Scientist: The target is a YdhG-like domain-containing protein from Bacillota: MMKTEFKSVDQYIENCPPEQQAVLREVRKIIHDTIPEAQEKISYDMPTFELFGGNVIHFAANKAHLGIYPGAAAIVAFAEKLSVYKTTKGAIQIPYTEPLPKQLIEEITEFCAHEREEKYKNKKR

The starting binder is this nanobody: EVQLVESGGGLVQAGGSLRLSCVASGIIVEDYFLAWYRQPPGNERDWVATIVDDNRNYADSVKGRFTVSRDNAKNTLYLQMNSLEPEDTATYYCWDGDDDIWGQGTLVTVSS

A model of the two together, with the target as the first chain:
Amino acid sequence: MMKTEFKSVDQYIENCPPEQQAVLREVRKIIHDTIPEAQEKISYDMPTFELFGGNVIHFAANKAHLGIYPGAAAIVAFAEKLSVYKTTKGAIQIPYTEPLPKQLIEEITEFCAHEREEKYKNKKR
Amino acid sequence: EVQLVESGGGLVQAGGSLRLSCVASGIIVEDYFLAWYRQPPGNERDWVATIVDDNRNYADSVKGRFTVSRDNAKNTLYLQMNSLEPEDTATYYCWDGDDDIWGQGTLVTVSS
Repeated sequence: MMKTEFKSVDQYIENCPPEQQAVLREVRKIIHDTIPEAQEKISYDMPTFELFGGNVIHFAANKAHLGIYPGAAAIVAFAEKLSVYKTTKGAIQIPYTEPLPKQLIEEITEFCAHEREEKYKNKKR
Repeated sequence: EVQLVESGGGLVQAGGSLRLSCVASGIIVEDYFLAWYRQPPGNERDWVATIVDDNRNYADSVKGRFTVSRDNAKNTLYLQMNSLEPEDTATYYCWDGDDDIWGQGTLVTVSS
């Protein structure tokens, strides 16, 4: 029986095919180093980074690509820099055959963290 | 304007099946981070299933019984619910995770 419940990002990555594990660890490190105060968790059975009690950014393995899910506002804000990738309203699709765009992921992560912080501040008003 | 309209709820005997639909407007369901949630009577909303990219993920309580899918031609998200149990009784909601928009809900009642 396939187990699909994950309790940690470590467990998620270890249950992915070995050929995907390196890119998953790499994107995890890029995001962690960008927002070291964020808590890692599993949300929707996917690796997730959390700040201020809310989700900042998710990532997940797909059949042919790494999926990064920063929310629609980030995809709009970074549309020009993302033009070399396939994107949807909520997803950035990075083929496993491509190197990770470290600086772009850092910028997107910072944007998402700032948005999360702004939402938290507006709720306290 | 994004609008999500759920349907397909009703009264069903334990062991039965239902298919819920969420018809979307203002979005293209193929491109979105979408989920089903449910709210049992007197309780908070609980996550049920998510569909994004190639991923279809389920809460442990429904794995093997529920299947999330979409029909892009109809711009509709589905939840196929099989082997229903009384504990599945709830109002079921479609959620657009990208815009944080909810549907109105559709009531499912599972009787023994």

Where does it sit?

Colleague: Across the target's strand residues Met46, His65, Tyr69 and Gln93, and loops carrying Tyr44, Asn62 and Lys89. Numbering runs sequentially along each chain, with no antibody scheme. All structures and binding outcomes here are computed predictions, not laboratory measurements.

Scientist: What does p.Asp31Trp do? In CDR1, Asp31 rests on the target's Thr88 and makes backbone hydrogen bonds with Thr88 and Lys89.

Colleague: It comes out behind in the prediction, with no reliable pose. An indole may be too bulky beside that loop. The starting design remains the parent, our best so far.

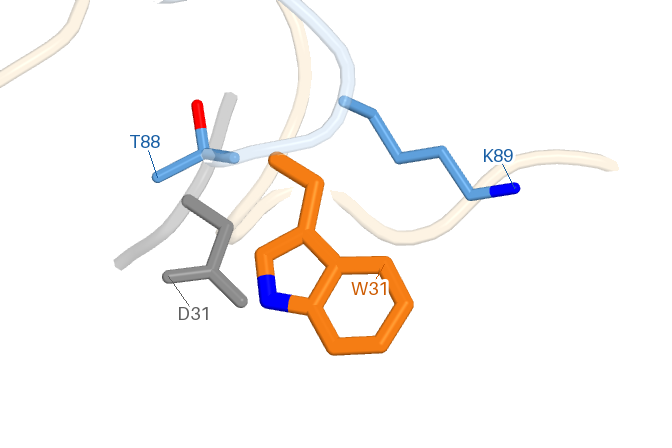
The p.Asp31Trp swap near the target's Thr88 and Lys89, with the old side chain gray, the new one orange and target residues blue. The close-ups each come from a single predicted structure, whose polar contacts are dashed; the text goes by what most predictions agree on, which may be fewer bonds.

Scientist: And p.Asp31Ser with p.Tyr58Phe? Asp31 has those same contacts, and Tyr58 in CDR2 grazes the target's Asp45.

Colleague: The pair is predicted to be deleterious, leaving the pose uncertain, and is dropped. Losing an acid near a lysine might matter, but this mutant cannot separate the swaps.

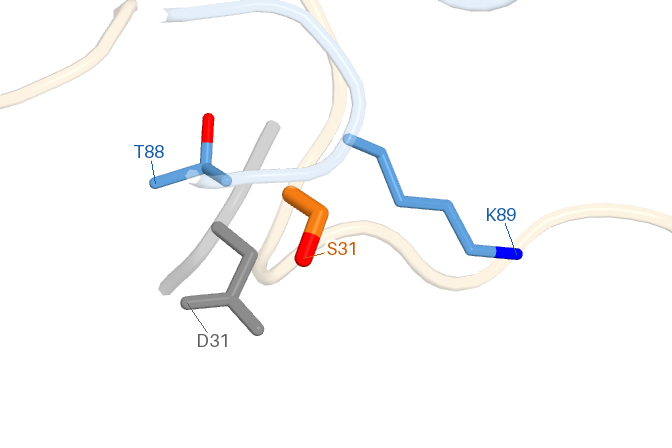
The p.Asp31Ser swap with the target's Thr88 and Lys89.

Scientist: Thr50 in CDR2 lies against the target's Tyr44. What about p.Thr50Asp?

Colleague: It is predicted to be severely damaging, and no dependable pose emerges. Burying a carboxylate against that ring probably costs too much lost hydration.

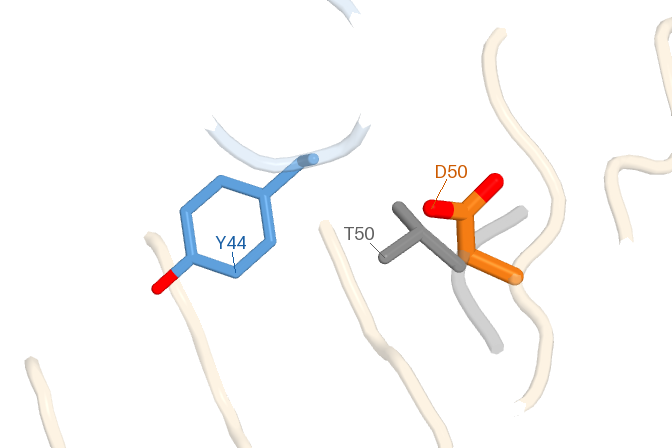
The p.Thr50Asp swap with the target's Tyr44.

Scientist: How about p.Ile27Phe, where CDR1 makes no lasting contact?

Colleague: That comes out ahead in the prediction and becomes the parent. Phe27 makes no lasting contact either. In the framework, Asp60 now meets the target's Thr4, while the binder's Lys63 touches the target's Met2 and hydrogen-bonds to its Lys3 backbone. Any effect seems indirect.

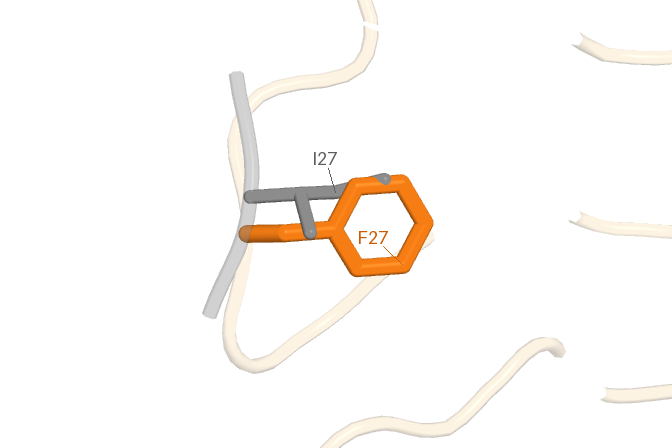
The p.Ile27Phe swap, with no target residue close enough to draw.

Scientist: Asp100 in CDR3 also lacks a steady partner. What happens with p.Asp100Gln?

Colleague: The mutant falls far behind in the prediction and cannot be placed reliably. The contacts don't explain why. Asp100 stays.

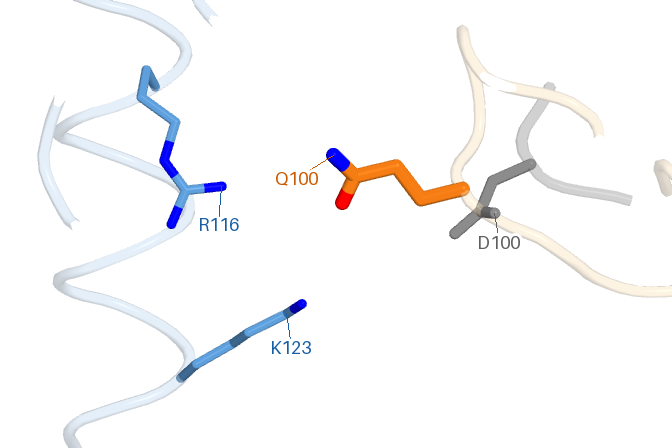
The p.Asp100Gln swap with the target's Arg116 and Lys123.

Scientist: Take p.Asp31Glu with p.Gly97Glu. Asp31 now only brushes the target's Thr88, Lys89 and Gly90, and Gly97 in CDR3 has no stable contact.

Colleague: Together they are predicted to be beneficial, and both enter the parent. Glu31 restores the packing on Thr88 and the backbone bonds with Thr88 and Lys89. Glu97 lies against the target's Tyr44 and hydrogen-bonds to its His58, though the Met2 contact goes. Longer reach may help, but neither swap can be credited alone.

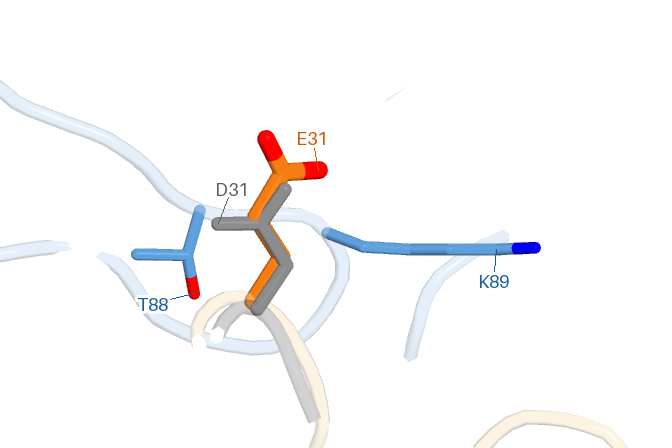
The p.Asp31Glu swap with the target's Thr88 and Lys89.

Scientist: What of p.Val52Ile? In CDR2, Val52 leans on the target's Tyr69.

Colleague: It is predicted to be neutral, so valine stays. Isoleucine touches the same ring, and its extra carbon apparently adds little.

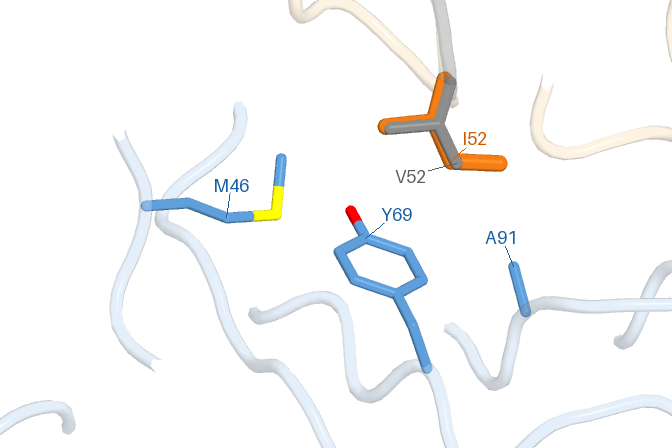
The p.Val52Ile swap with the target's Met46, Tyr69 and Ala91.

Scientist: Tyr32 in CDR1 packs against the target's Lys89 and hydrogen-bonds to it. How does p.Tyr32Asp fare?

Colleague: It is predicted to be advantageous and is carried forward. Asp32 forms a salt bridge with Lys89, and the binder's Ile28 backbone bonds to that lysine too. Glu31 trades its backbone bonds for a salt bridge with the target's Lys86, and the Met2 contact returns. A smaller, acidic residue may let CDR1 settle against this basic loop.

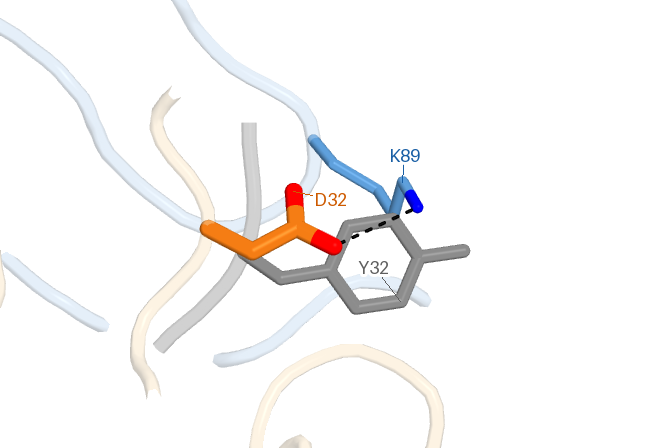
The p.Tyr32Asp swap with the target's Lys89.

Scientist: And p.Asp53Trp? From CDR2, Asp53 hydrogen-bonds to the target's Asn62, His65, Tyr69 and Gln93.

Colleague: The prediction puts it far behind, without a trustworthy pose. Tryptophan probably crowds this polar pocket, and it cannot accept hydrogen bonds as a carboxylate does.

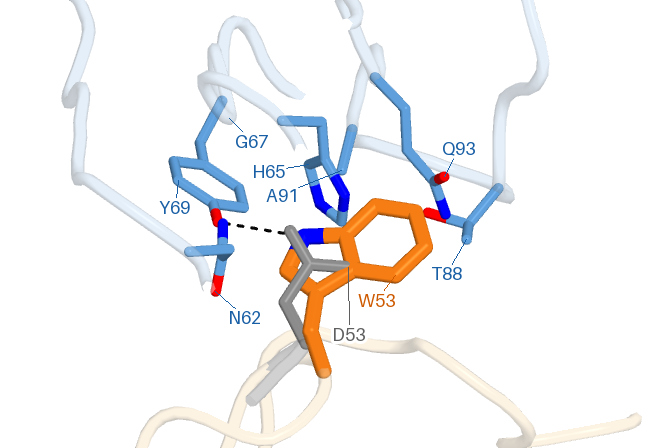
The p.Asp53Trp swap with target residues including Asn62, His65, Tyr69 and Gln93.

Scientist: Asp32 has its salt bridge to the target's Lys89. What does p.Asp32Ser do?

Colleague: It is predicted to be tolerated, without displacing the parent. Serine hardly reaches Lys89, and the Ile28 bond and the Glu31 bridge disappear. However, the binder's Asp96 pairs with Lys89, and Glu31 regains its backbone bond to Thr88. Neighbors seem to compensate, so small size may matter here as much as charge.

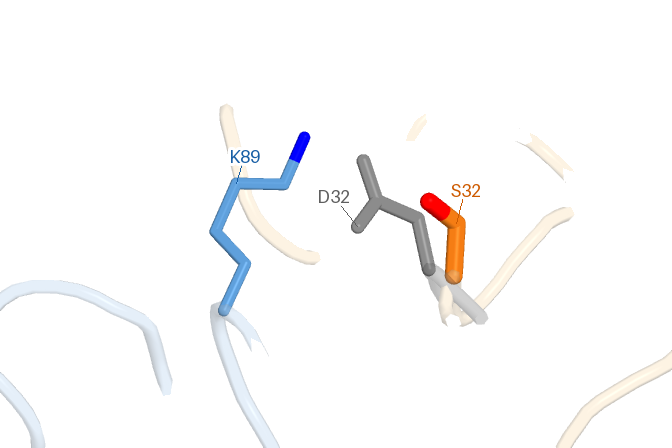
The p.Asp32Ser swap with the target's Lys89.

Scientist: Consider p.Asn57Arg. In CDR2, Asn57 hydrogen-bonds to the target's Tyr44 backbone and sits against Asp45.

Colleague: It is predicted to be strongly deleterious. Arginine gains a salt bridge with Asp45 but loses the backbone bond. The binder's bonds to the target's Lys86 and Lys3 also go, as does the one from Asp53 to Asn62. The long side chain may shift the whole fit.

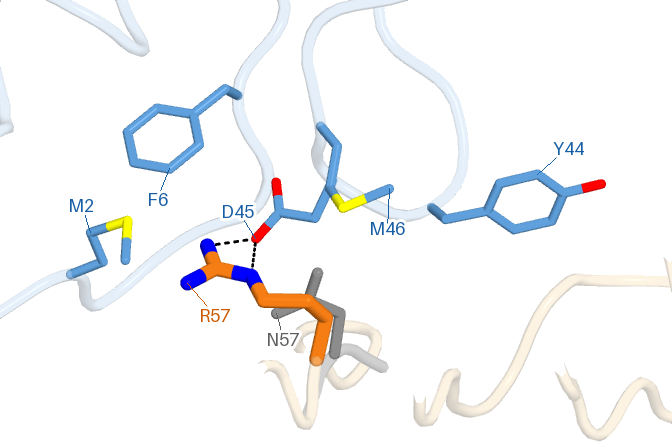
The p.Asn57Arg swap with target residues including Tyr44, Asp45 and Met46.

Scientist: And p.Asn57Asp, replacing the same asparagine?

Colleague: This too comes out far behind in the prediction, with no settled pose. Aspartate keeps the shape but lacks the amide donor and puts a like charge beside Asp45. Both mutants suggest the neutral amide matters, and Asn57 stays.

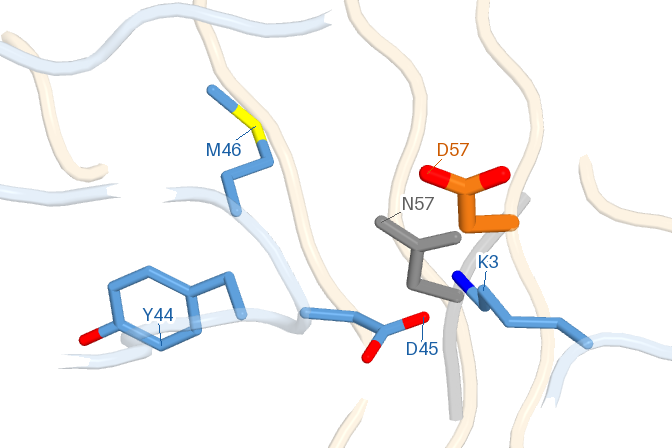
The p.Asn57Asp swap with the target's Lys3, Tyr44, Asp45 and Met46.

Scientist: What about p.Val52Leu with p.Tyr58Arg? Val52 contacts the target's Tyr69, and Tyr58 now skims its Glu5.

Colleague: The combination is predicted to be neutral and is not kept. Leu52 reaches both Met46 and Tyr69, while Arg58 finds no steady partner. The binder's Phe33 loses the target's His58 and Tyr69, and Thr50 loses Tyr44, so gains and losses may cancel.

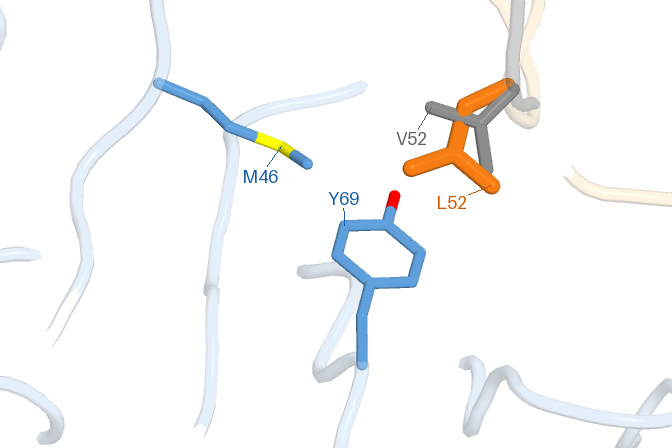
The p.Val52Leu swap with the target's Met46 and Tyr69.

Scientist: Asp98 in CDR3 lies along the target's Lys89. How does p.Asp98Met do?

Colleague: It is predicted to be highly damaging. Methionine moves to the target's Gly71 and Gly90, and Ile28 loses its bond to Lys89. New contacts from the binder's Glu31, Asp96 and Glu97 don't make up for it. An acid probably suits the lysine's surroundings better.

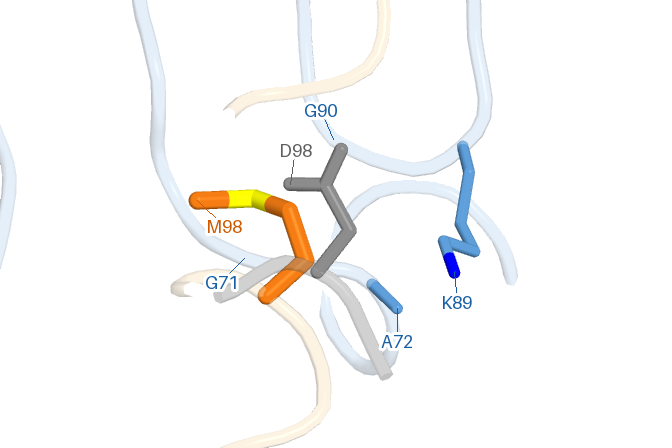
The p.Asp98Met swap with the target's Gly71, Ala72, Lys89 and Gly90.

Scientist: And p.Asp54Glu? In CDR2, Asp54 bonds through its backbone to the target's Asn62, and also to the target's Lys63 backbone.

Colleague: It comes out level in the prediction, so the parent stands. Glutamate keeps both bonds, and the binder's Asn55 now touches Met46. Either acid seems to fit.

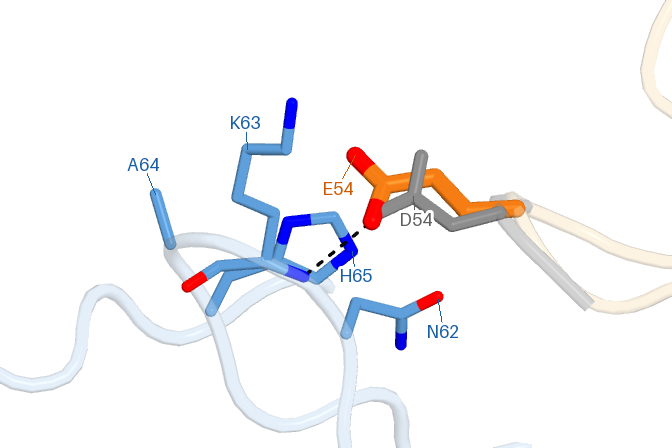
The p.Asp54Glu swap with the target's Asn62, Lys63, Ala64 and His65.

Scientist: What about p.Tyr58Phe alone, with Tyr58 just grazing the target's Glu5?

Colleague: It is predicted to be tolerated, with no gain to keep. Phenylalanine grazes Glu5 too, so the hydroxyl looks dispensable. That casts suspicion on p.Asp31Ser in the earlier pair, though the parent differed.

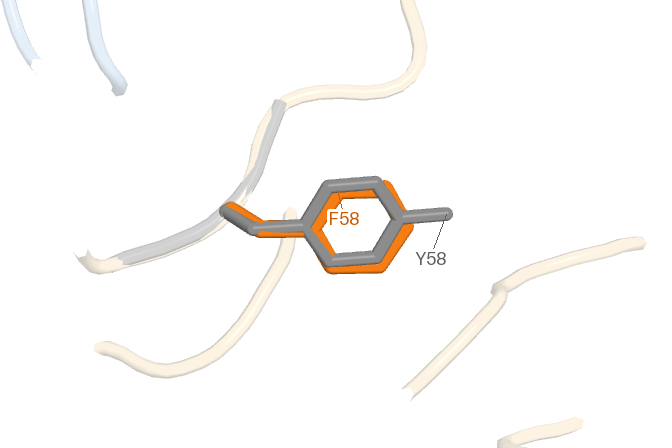
The p.Tyr58Phe swap, with no target residue near enough to show.

Scientist: Asp100 now forms a salt bridge with the target's Lys119. What does p.Asp100Gln do in this parent?

Colleague: Here it comes out ahead in the prediction and is kept. Gln100 hydrogen-bonds to Lys119. The binder's Trp95 and Glu97 gain hydrogen bonds to Tyr44, and Trp47 meets Asp45, while Phe33 leaves His58. Since this swap fell far behind earlier, context evidently matters. Perhaps the acids added since then make this charge expendable.

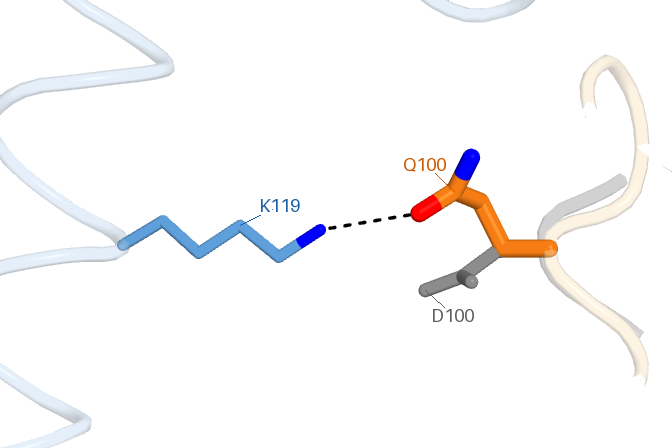
The p.Asp100Gln swap with the target's Lys119.

Scientist: Which design is best overall?

Colleague: That mutant, carrying p.Ile27Phe, p.Asp31Glu, p.Tyr32Asp, p.Gly97Glu and p.Asp100Gln. It comes out far ahead of the start in the prediction, with a confidently modelled interface: EVQLVESGGGLVQAGGSLRLSCVASGFIVEEDFLAWYRQPPGNERDWVATIVDDNRNYADSVKGRFTVSRDNAKNTLYLQMNSLEPEDTATYYCWDEDDQIWGQGTLVTVSS

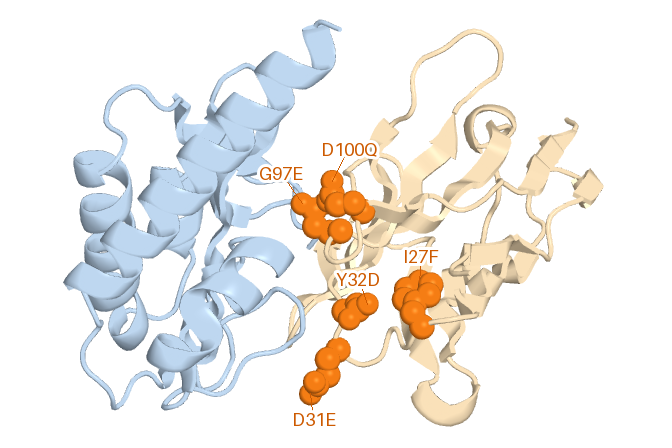
The final complex, with the target pale blue, the binder pale orange and side chains that differ from the start as orange spheres.

Scientist: So what does this target want from a binder?

Colleague: The predictions favor surrounding its Tyr44 with the binder's Phe33, Tyr37, Trp47 and Thr50, plus hydrogen bonds from Trp95 and Glu97. Its Met46 and Tyr69 take an aliphatic residue at binder position 52. In CDR2, they favor Asp53 in the polar pocket, either acid at 54, and Asn57 against the Tyr44 backbone.

The target's Lys86 and Lys89 suit acids at binder positions 31, 98 and 99, with a small residue at 32. Phe27 appears to help indirectly, position 58 looks permissive, and Gln100 is favored only in the later parent. The predictions disfavor tryptophan at 31 or 53, aspartate at 50, methionine at 98, and either charge at 57, even one that makes a salt bridge.